The binder covers a patch of loops and a short stretch of helix on a thioredoxin-dependent peroxiredoxin from Actinomycetes. Much of this surface is greasy, with polar and positively charged side chains alongside. Every structure and binding effect here is computed, and none is measured.

The target: MLTTGSPAPQMVLEDTTGQTVRLSDYQGQHAVLVFFVRSTSCPVCAAHVRDLVDRADELAADDVLVLIAVPEDRETAAAWKAKRRIPFPVLTGRRESPHEMVGLGKKVFGSLQQSGSVLVDRQGIVRHAHGATMPTGSYDKKGIAAAIASLRTPA

The starting binder, a 64-residue minibinder: SSFREALERLIREVPGEEADMLRLIYRKLERGELSDAQYAEAREVHEEFAREVRRMRRARRRRQ

The predicted pose of the binder on its target:
């Protein structure tokens, strides 16, 4: 998993329309929370994303953009985004999954995709990184809130 | 207790998908089909799931 205080890796992803999304596109403008789900068929993951949707105005008030990363292909991601009415961009990888780019691996002999979250500040520095194998542990709500609060206070 | 016994206990405490993964580990362990690296990973996964179950139980008790 990524180390807080380190530069975020270059992430080149696609949104559900096929447009390229680079994490560096937000540098200088917004902090970015990337939430990595285990899969689009994971009900616990969908509930966590719904909680982020419910908090969207709070996050926007702190100038934090939310991106959702899924391990599936773009067609699957698009169907899921539409079905669940997710207003945030839903991102996929091309060759490498978004999860691999941040060190979220597959456990139990390739059977369980790890999930979690990364917060990157306006300078491109990792302020929060969290991973879990069990989806119930993937939404570190308190850690996210603390990291966002830290953005208001200079080091 | 042996790792096999620990797996049997945890399988009863986790949700269906996670229990299925622990059952997969259990079957491979019984058949001697785990490499040293896979065995080490299986132990780490078991410890993570056990910690999460304890965390969820503590949170549930506080909501009494």

The binder's second and third helices make most of the contact, meeting V108, F109 and L112 in one target loop, T133 through T136 in another stretch, and R38 nearby. Each variant is built on and compared with the reference, the best design so far.

Briefly, what do Q38N and R55M mean for binding? A large predicted loss. In the binder's third helix, Q38 rests against target F109 and R55 grazes target T136. One mutation shortens an amide side chain and the other removes a charge, but the variant cannot be placed reliably on the target, so the cause is unclear.

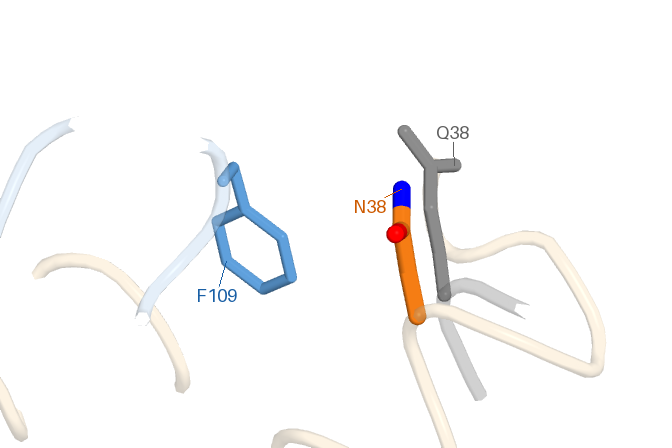
Q38N beside target F109, with the old side chain in gray, the new one in orange and target residues in blue. These views use one predicted model apiece and draw its polar contacts as dashes; only those that persist from model to model count as bonds in the text.

What do V14K and E17D do to binding? They are predicted to impair it severely. The binder's loop residue V14 touches target M134, and E17, in the second helix, forms a salt bridge with target R38. No dependable complex emerges. Lysine may suit the greasy methionine poorly, or aspartate may be too short for the bridge.

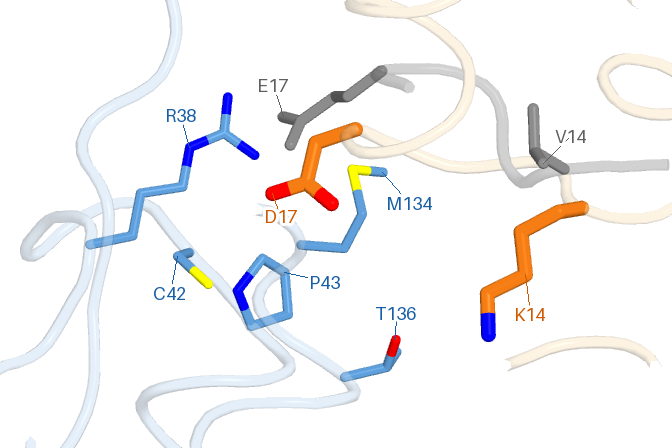
E17D and V14K with target R38, C42, P43, M134 and T136.

What are L24M and E48L likely to do to binding? Likely diminish it a great deal. L24, in the binder's second helix, lies against target F109, while E48, in the third, hydrogen-bonds to target T133 and its backbone. Leucine's side chain cannot make those bonds, a possible explanation, though the variant's position is uncertain.

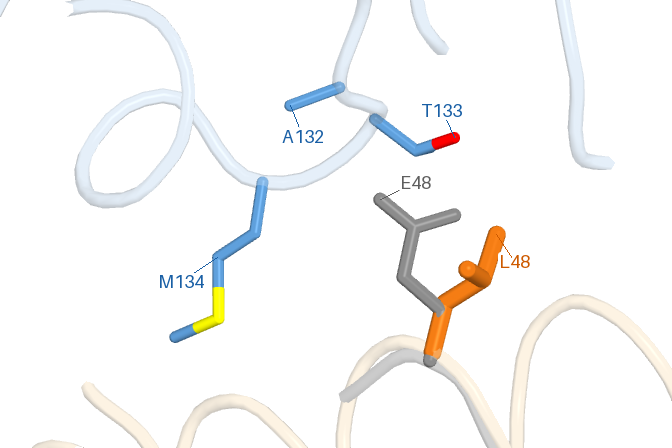
E48L near target A132, T133 and M134, with the variant overlaid on the earlier design's pose.

And the effect of A19P and M21F? A large predicted gain, and this variant becomes the reference. Both sit in the binder's second helix, where position 19 has no lasting target contact before or after. M21 touches target V108 and L112, and F21 reaches R38 and S111 as well.

The broad ring plausibly fills this spot better, though proline could contribute by stiffening the start of the helix. Binder L24 also gains target V108 and binder V45 gains K107, while E17's salt bridge and E48's bond to the target backbone disappear.

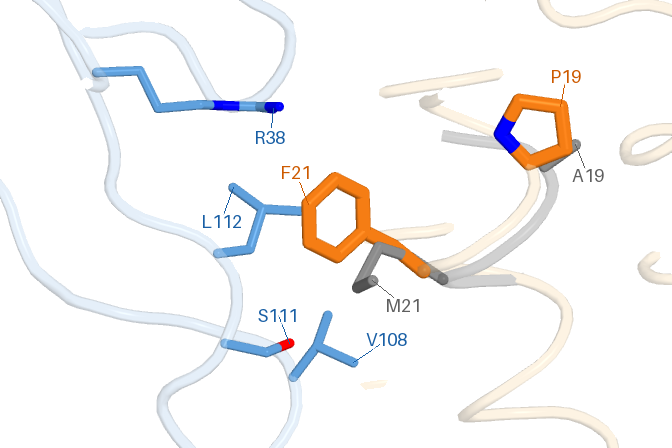
M21F and A19P with target R38, V108, S111 and L112.

How do P15D and L24I affect binding? They are expected to weaken it sharply. The binder's loop residue P15 sits against target M134, and L24 against V108 and F109. Aspartate brings charge to a greasy contact, and isoleucine branches closer to the backbone than leucine. Either could matter, but there is no trustworthy pose to inspect.

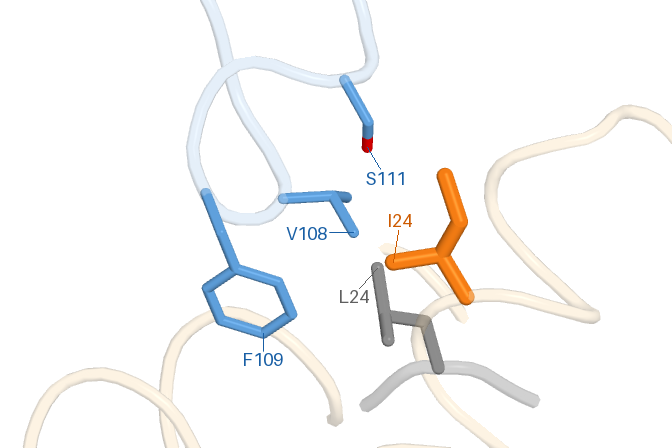
L24I with target V108, F109 and S111.

What are I11R and F21Y likely to do? Likely reduce binding greatly. I11, in the binder's first helix, makes no steady contact with the target, and tyrosine adds a hydroxyl to the ring beside target R38 and L112. With no reliable complex, contacts cannot explain the result. Arginine might disturb the binder's own fold.

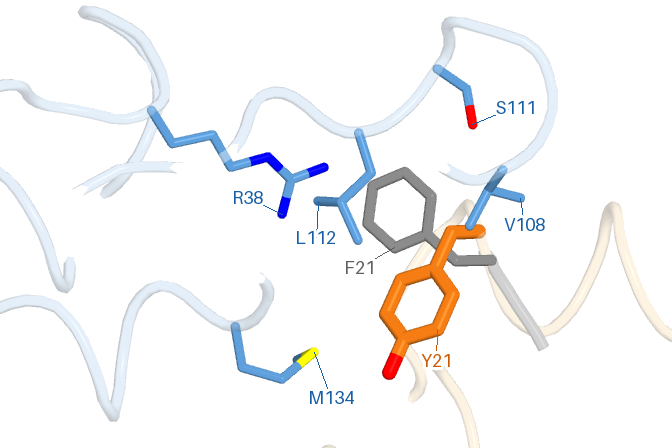
F21Y among target R38, V108, S111, L112 and M134.

What about F21D and L24F? Predicted binding falls steeply. Binder D21 forms a salt bridge with target R38 and still touches L112, but gives up V108 and S111. F24 keeps leucine's partners, V108 and F109, while binder K28 loses F109. The new charge pair may be poor compensation for the ring, though the bulkier F24 could also be responsible.

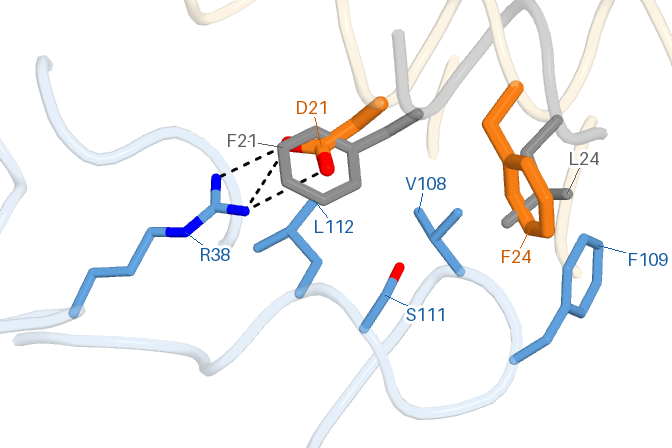
F21D and L24F with target R38, V108, F109, S111 and L112.

What do F21Y and K28R do to binding? They are predicted to enhance it, giving a new reference. Binder Y21 keeps target R38, S111 and L112, lets go of V108 and adds a hydrogen bond to R38. In the same helix, R28 lies against target F109 as lysine did, and its flat charged end may suit that ring. Neither mutation can be credited alone, but tyrosine's success here casts suspicion on I11R in the earlier pairing.

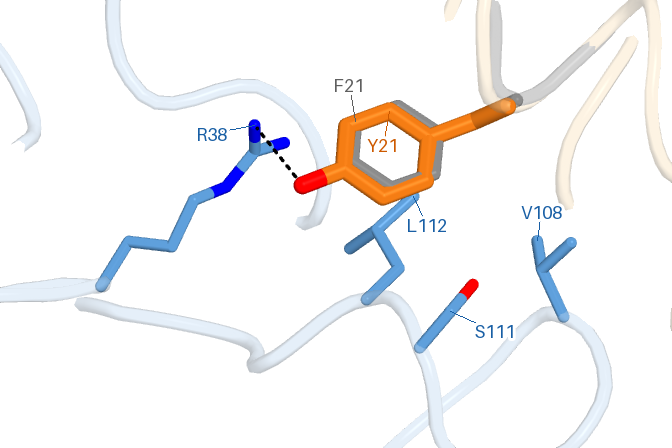
F21Y with target R38, V108, S111 and L112.

What are L24I and R28M likely to do to binding? Likely weaken it substantially. Binder I24 loses target V108 and F109 and only brushes S111, while M28 stays against F109. Binder E52 also loses a hydrogen bond to the backbone of target G137. Both variants containing L24I fare badly, suggesting that side-chain shape matters here as well as greasiness.

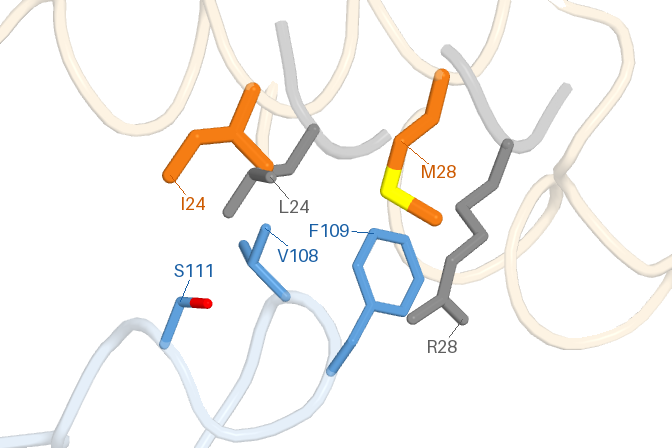
L24I and R28M with target V108, F109 and S111.

Briefly, how do E18D and F49M bear on binding? A large predicted drop. E18, in the binder's second helix, pairs with target R38 and touches M134. F49, in the third, lies against target L112, T133 and M134. Both side chains shrink, but the modelled placement is too uncertain to show which change matters.

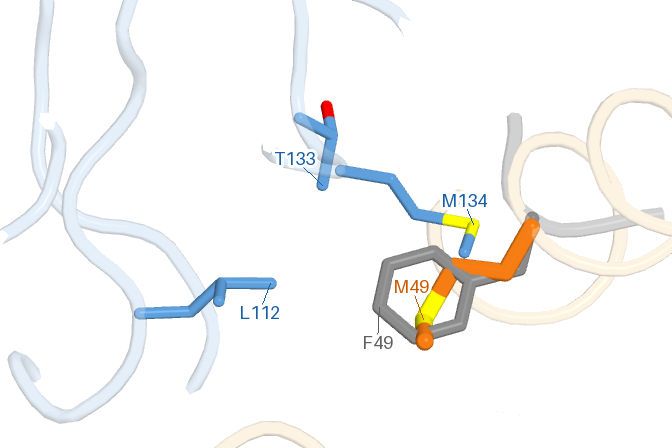
F49M with target L112, T133 and M134.

What do E18D and P19A do to binding? They are predicted to impair it. Binder D18 touches target M134 and P135 but has no salt bridge to R38, perhaps because it is a carbon shorter than glutamate. Binder R55 loses a bond to the backbone of target T136. Position 19 stays clear of the target, though removing proline could act indirectly.

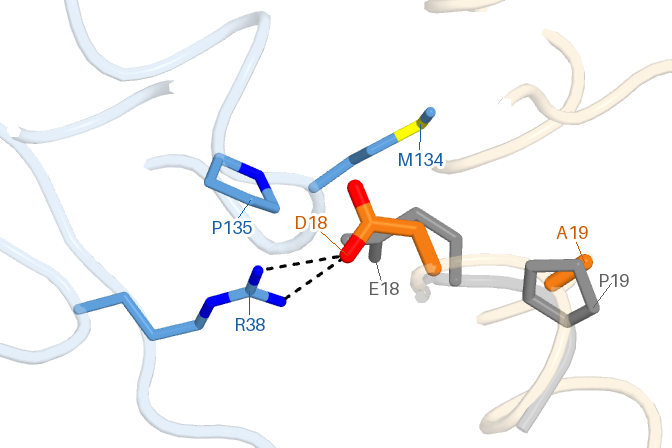
E18D and P19A with target R38, M134 and P135.

What are L24M and E52Q likely to do? Likely diminish binding sharply. E52, in the binder's third helix, touches target M134 and hydrogen-bonds to T136 and the backbone of G137. Glutamine's neutral amide may serve these bonds less well, and flexible methionine may fit V108 and F109 less snugly than L24. Without a credible pose, both remain guesses.

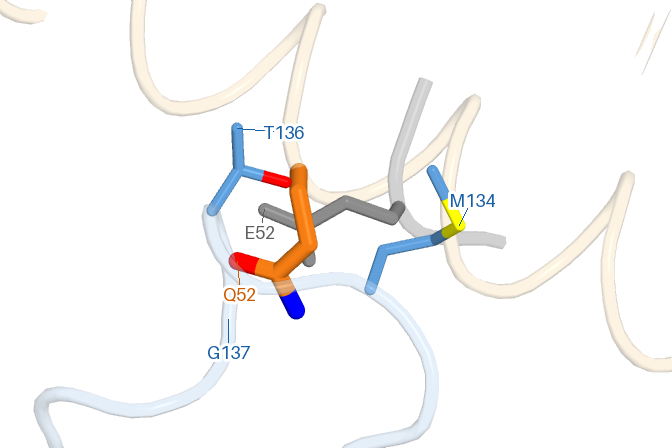
E52Q with target M134, T136 and G137.

And the effect of I25S and R28P? A severe predicted loss, with no settled position on the target. Binder I25 covers target V108 and F109, and R28 also meets F109. Serine offers little greasy surface, and proline this far along a helix tends to disrupt it, so either could undermine this face.

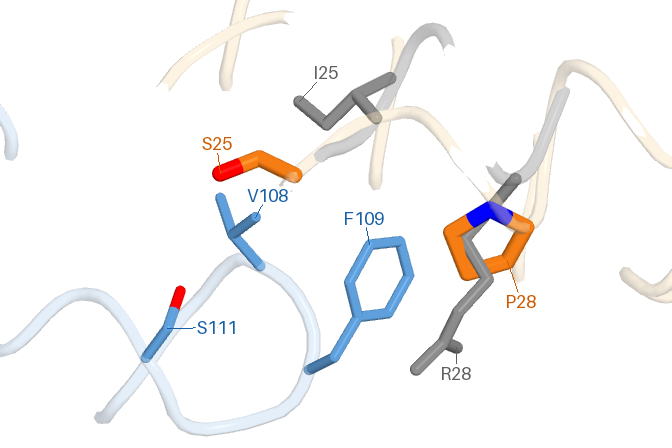
I25S and R28P near target V108, F109 and S111, with the variant overlaid on the earlier design's pose.

How do R28V and F49Q affect binding? They are expected to impair it greatly. Valine may be too short to reach target F109 as binder R28 does, and glutamine puts a polar group where F49 meets target L112 and M134. The complex is too uncertain to confirm either idea.

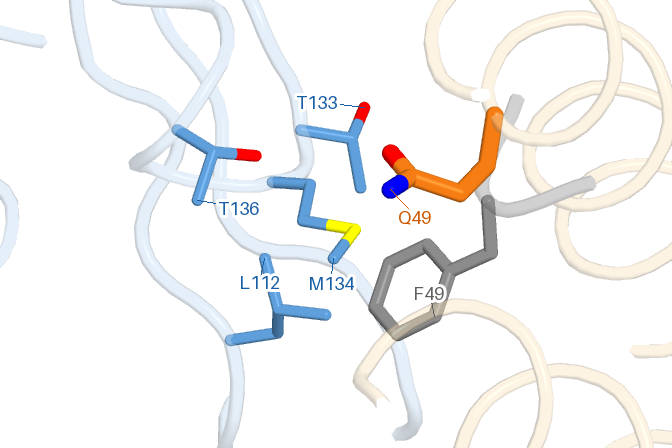
F49Q near target L112, T133, M134 and T136, with the variant overlaid on the earlier design's pose.

What are F49W and E52A likely to do to binding? Likely lower it by a wide margin. Binder W49 keeps phenylalanine's partners and adds a hydrogen bond to target T133. A52, however, only skims M134 and loses the bonds to T136 and G137. Binder Y21 also parts from target R38, and R55 loses its bond to T136. These losses seem to outweigh the gains, so tryptophan itself may not be at fault.

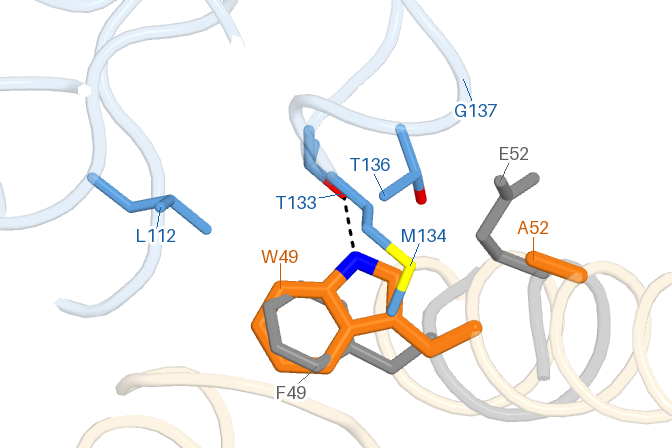
F49W and E52A with target L112, T133, M134, T136 and G137.

What about E48L and F49A? Predicted binding drops heavily. Binder L48 touches target T133 and M134 but loses the hydrogen bond to T133, and A49 hardly reaches M134, probably leaving a gap. Binder P15 and E18 come away from M134 too. A new salt bridge from binder D20 to target R38 does not rescue the variant.

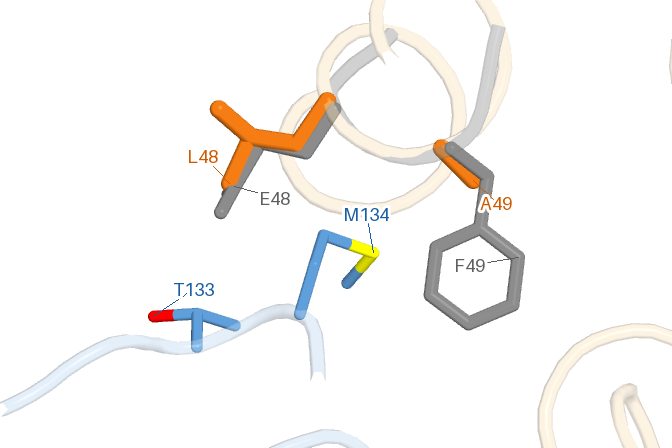
E48L and F49A near target T133 and M134, with the old binder overlaid on the new pose.

What do Y21Q and V45Y do to binding? They are predicted to impair it badly. Binder Q21 still hydrogen-bonds to target R38 and adds a bond to the backbone of S111. In the third helix, Y45 trades valine's contact with target K107 for L112, T133 and M134, keeping V108. Yet binder E18 loses R38, and both P15 and E18 lose M134. The bulky tyrosine may displace them, or the ring at 21 may be missed.

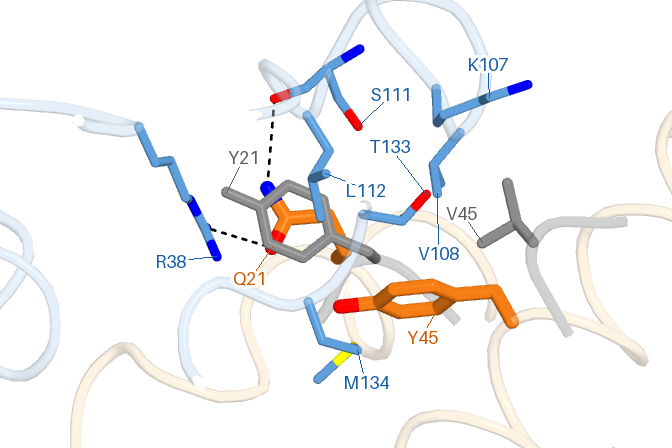
Y21Q and V45Y with target R38, K107, V108, S111, L112, T133 and M134.

What are F49M and M56L likely to do to binding? Likely enhance it, and this variant becomes the reference. Binder M49 keeps only target M134 among phenylalanine's partners, while L56, further along the third helix, touches target T136 as methionine did. Y21 loses its hydrogen bond to R38. The contacts do not explain the gain, but they come with a lesson: F49M, which fares badly alongside E18D, is tolerated in other company.

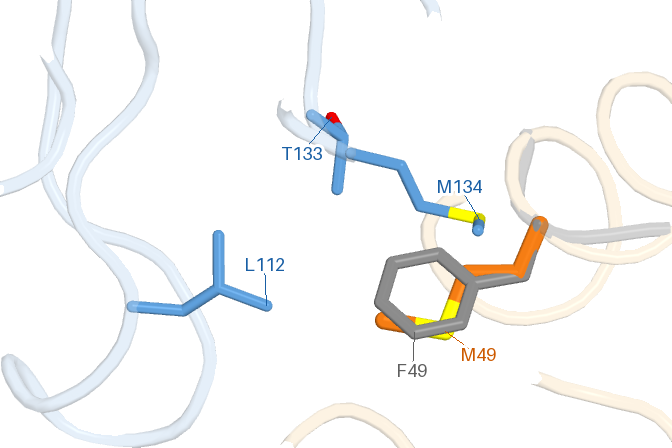
F49M with target L112, T133 and M134.

That variant is the best overall. It carries A19P, M21Y, K28R, F49M and M56L, and is predicted to bind far better than the start, with a confidently modelled interface.

The final binder: SSFREALERLIREVPGEEPDYLRLIYRRLERGELSDAQYAEAREVHEEMAREVRRLRRARRRRQ

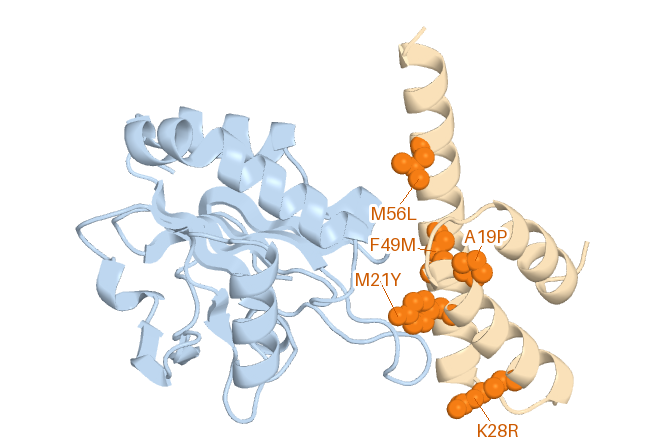
The final complex, with the target in pale blue, the binder in pale orange and side chains that differ from the start as orange spheres.

So what does this target want? Since mutations come in pairs, preferences at single positions are inferences. Around target V108 and F109, the predictions favor greasy cover from binder L24, I25 and V45, with a long arginine or lysine at 28. They favor an aromatic ring at binder position 21, against target R38, S111 and L112, and a glutamate at 18 to pair with R38.

Around target M134, they favor keeping binder P15 and a sizeable nonpolar residue at 49, methionine or phenylalanine, with leucine at 56 against target T136. Binder E48 and E52 supply hydrogen bonds to target T133, T136 and G137, and E41 bonds to the backbone of V108.

The predictions disfavor variants that shorten E18, replace L24, E48 or E52, put small or polar residues at 25 or 49, add bulk at 45, or swap the ring at 21 for aspartate or glutamine. An extra hydrogen bond or salt bridge is no guarantee of better predicted binding when established contacts are lost along the way.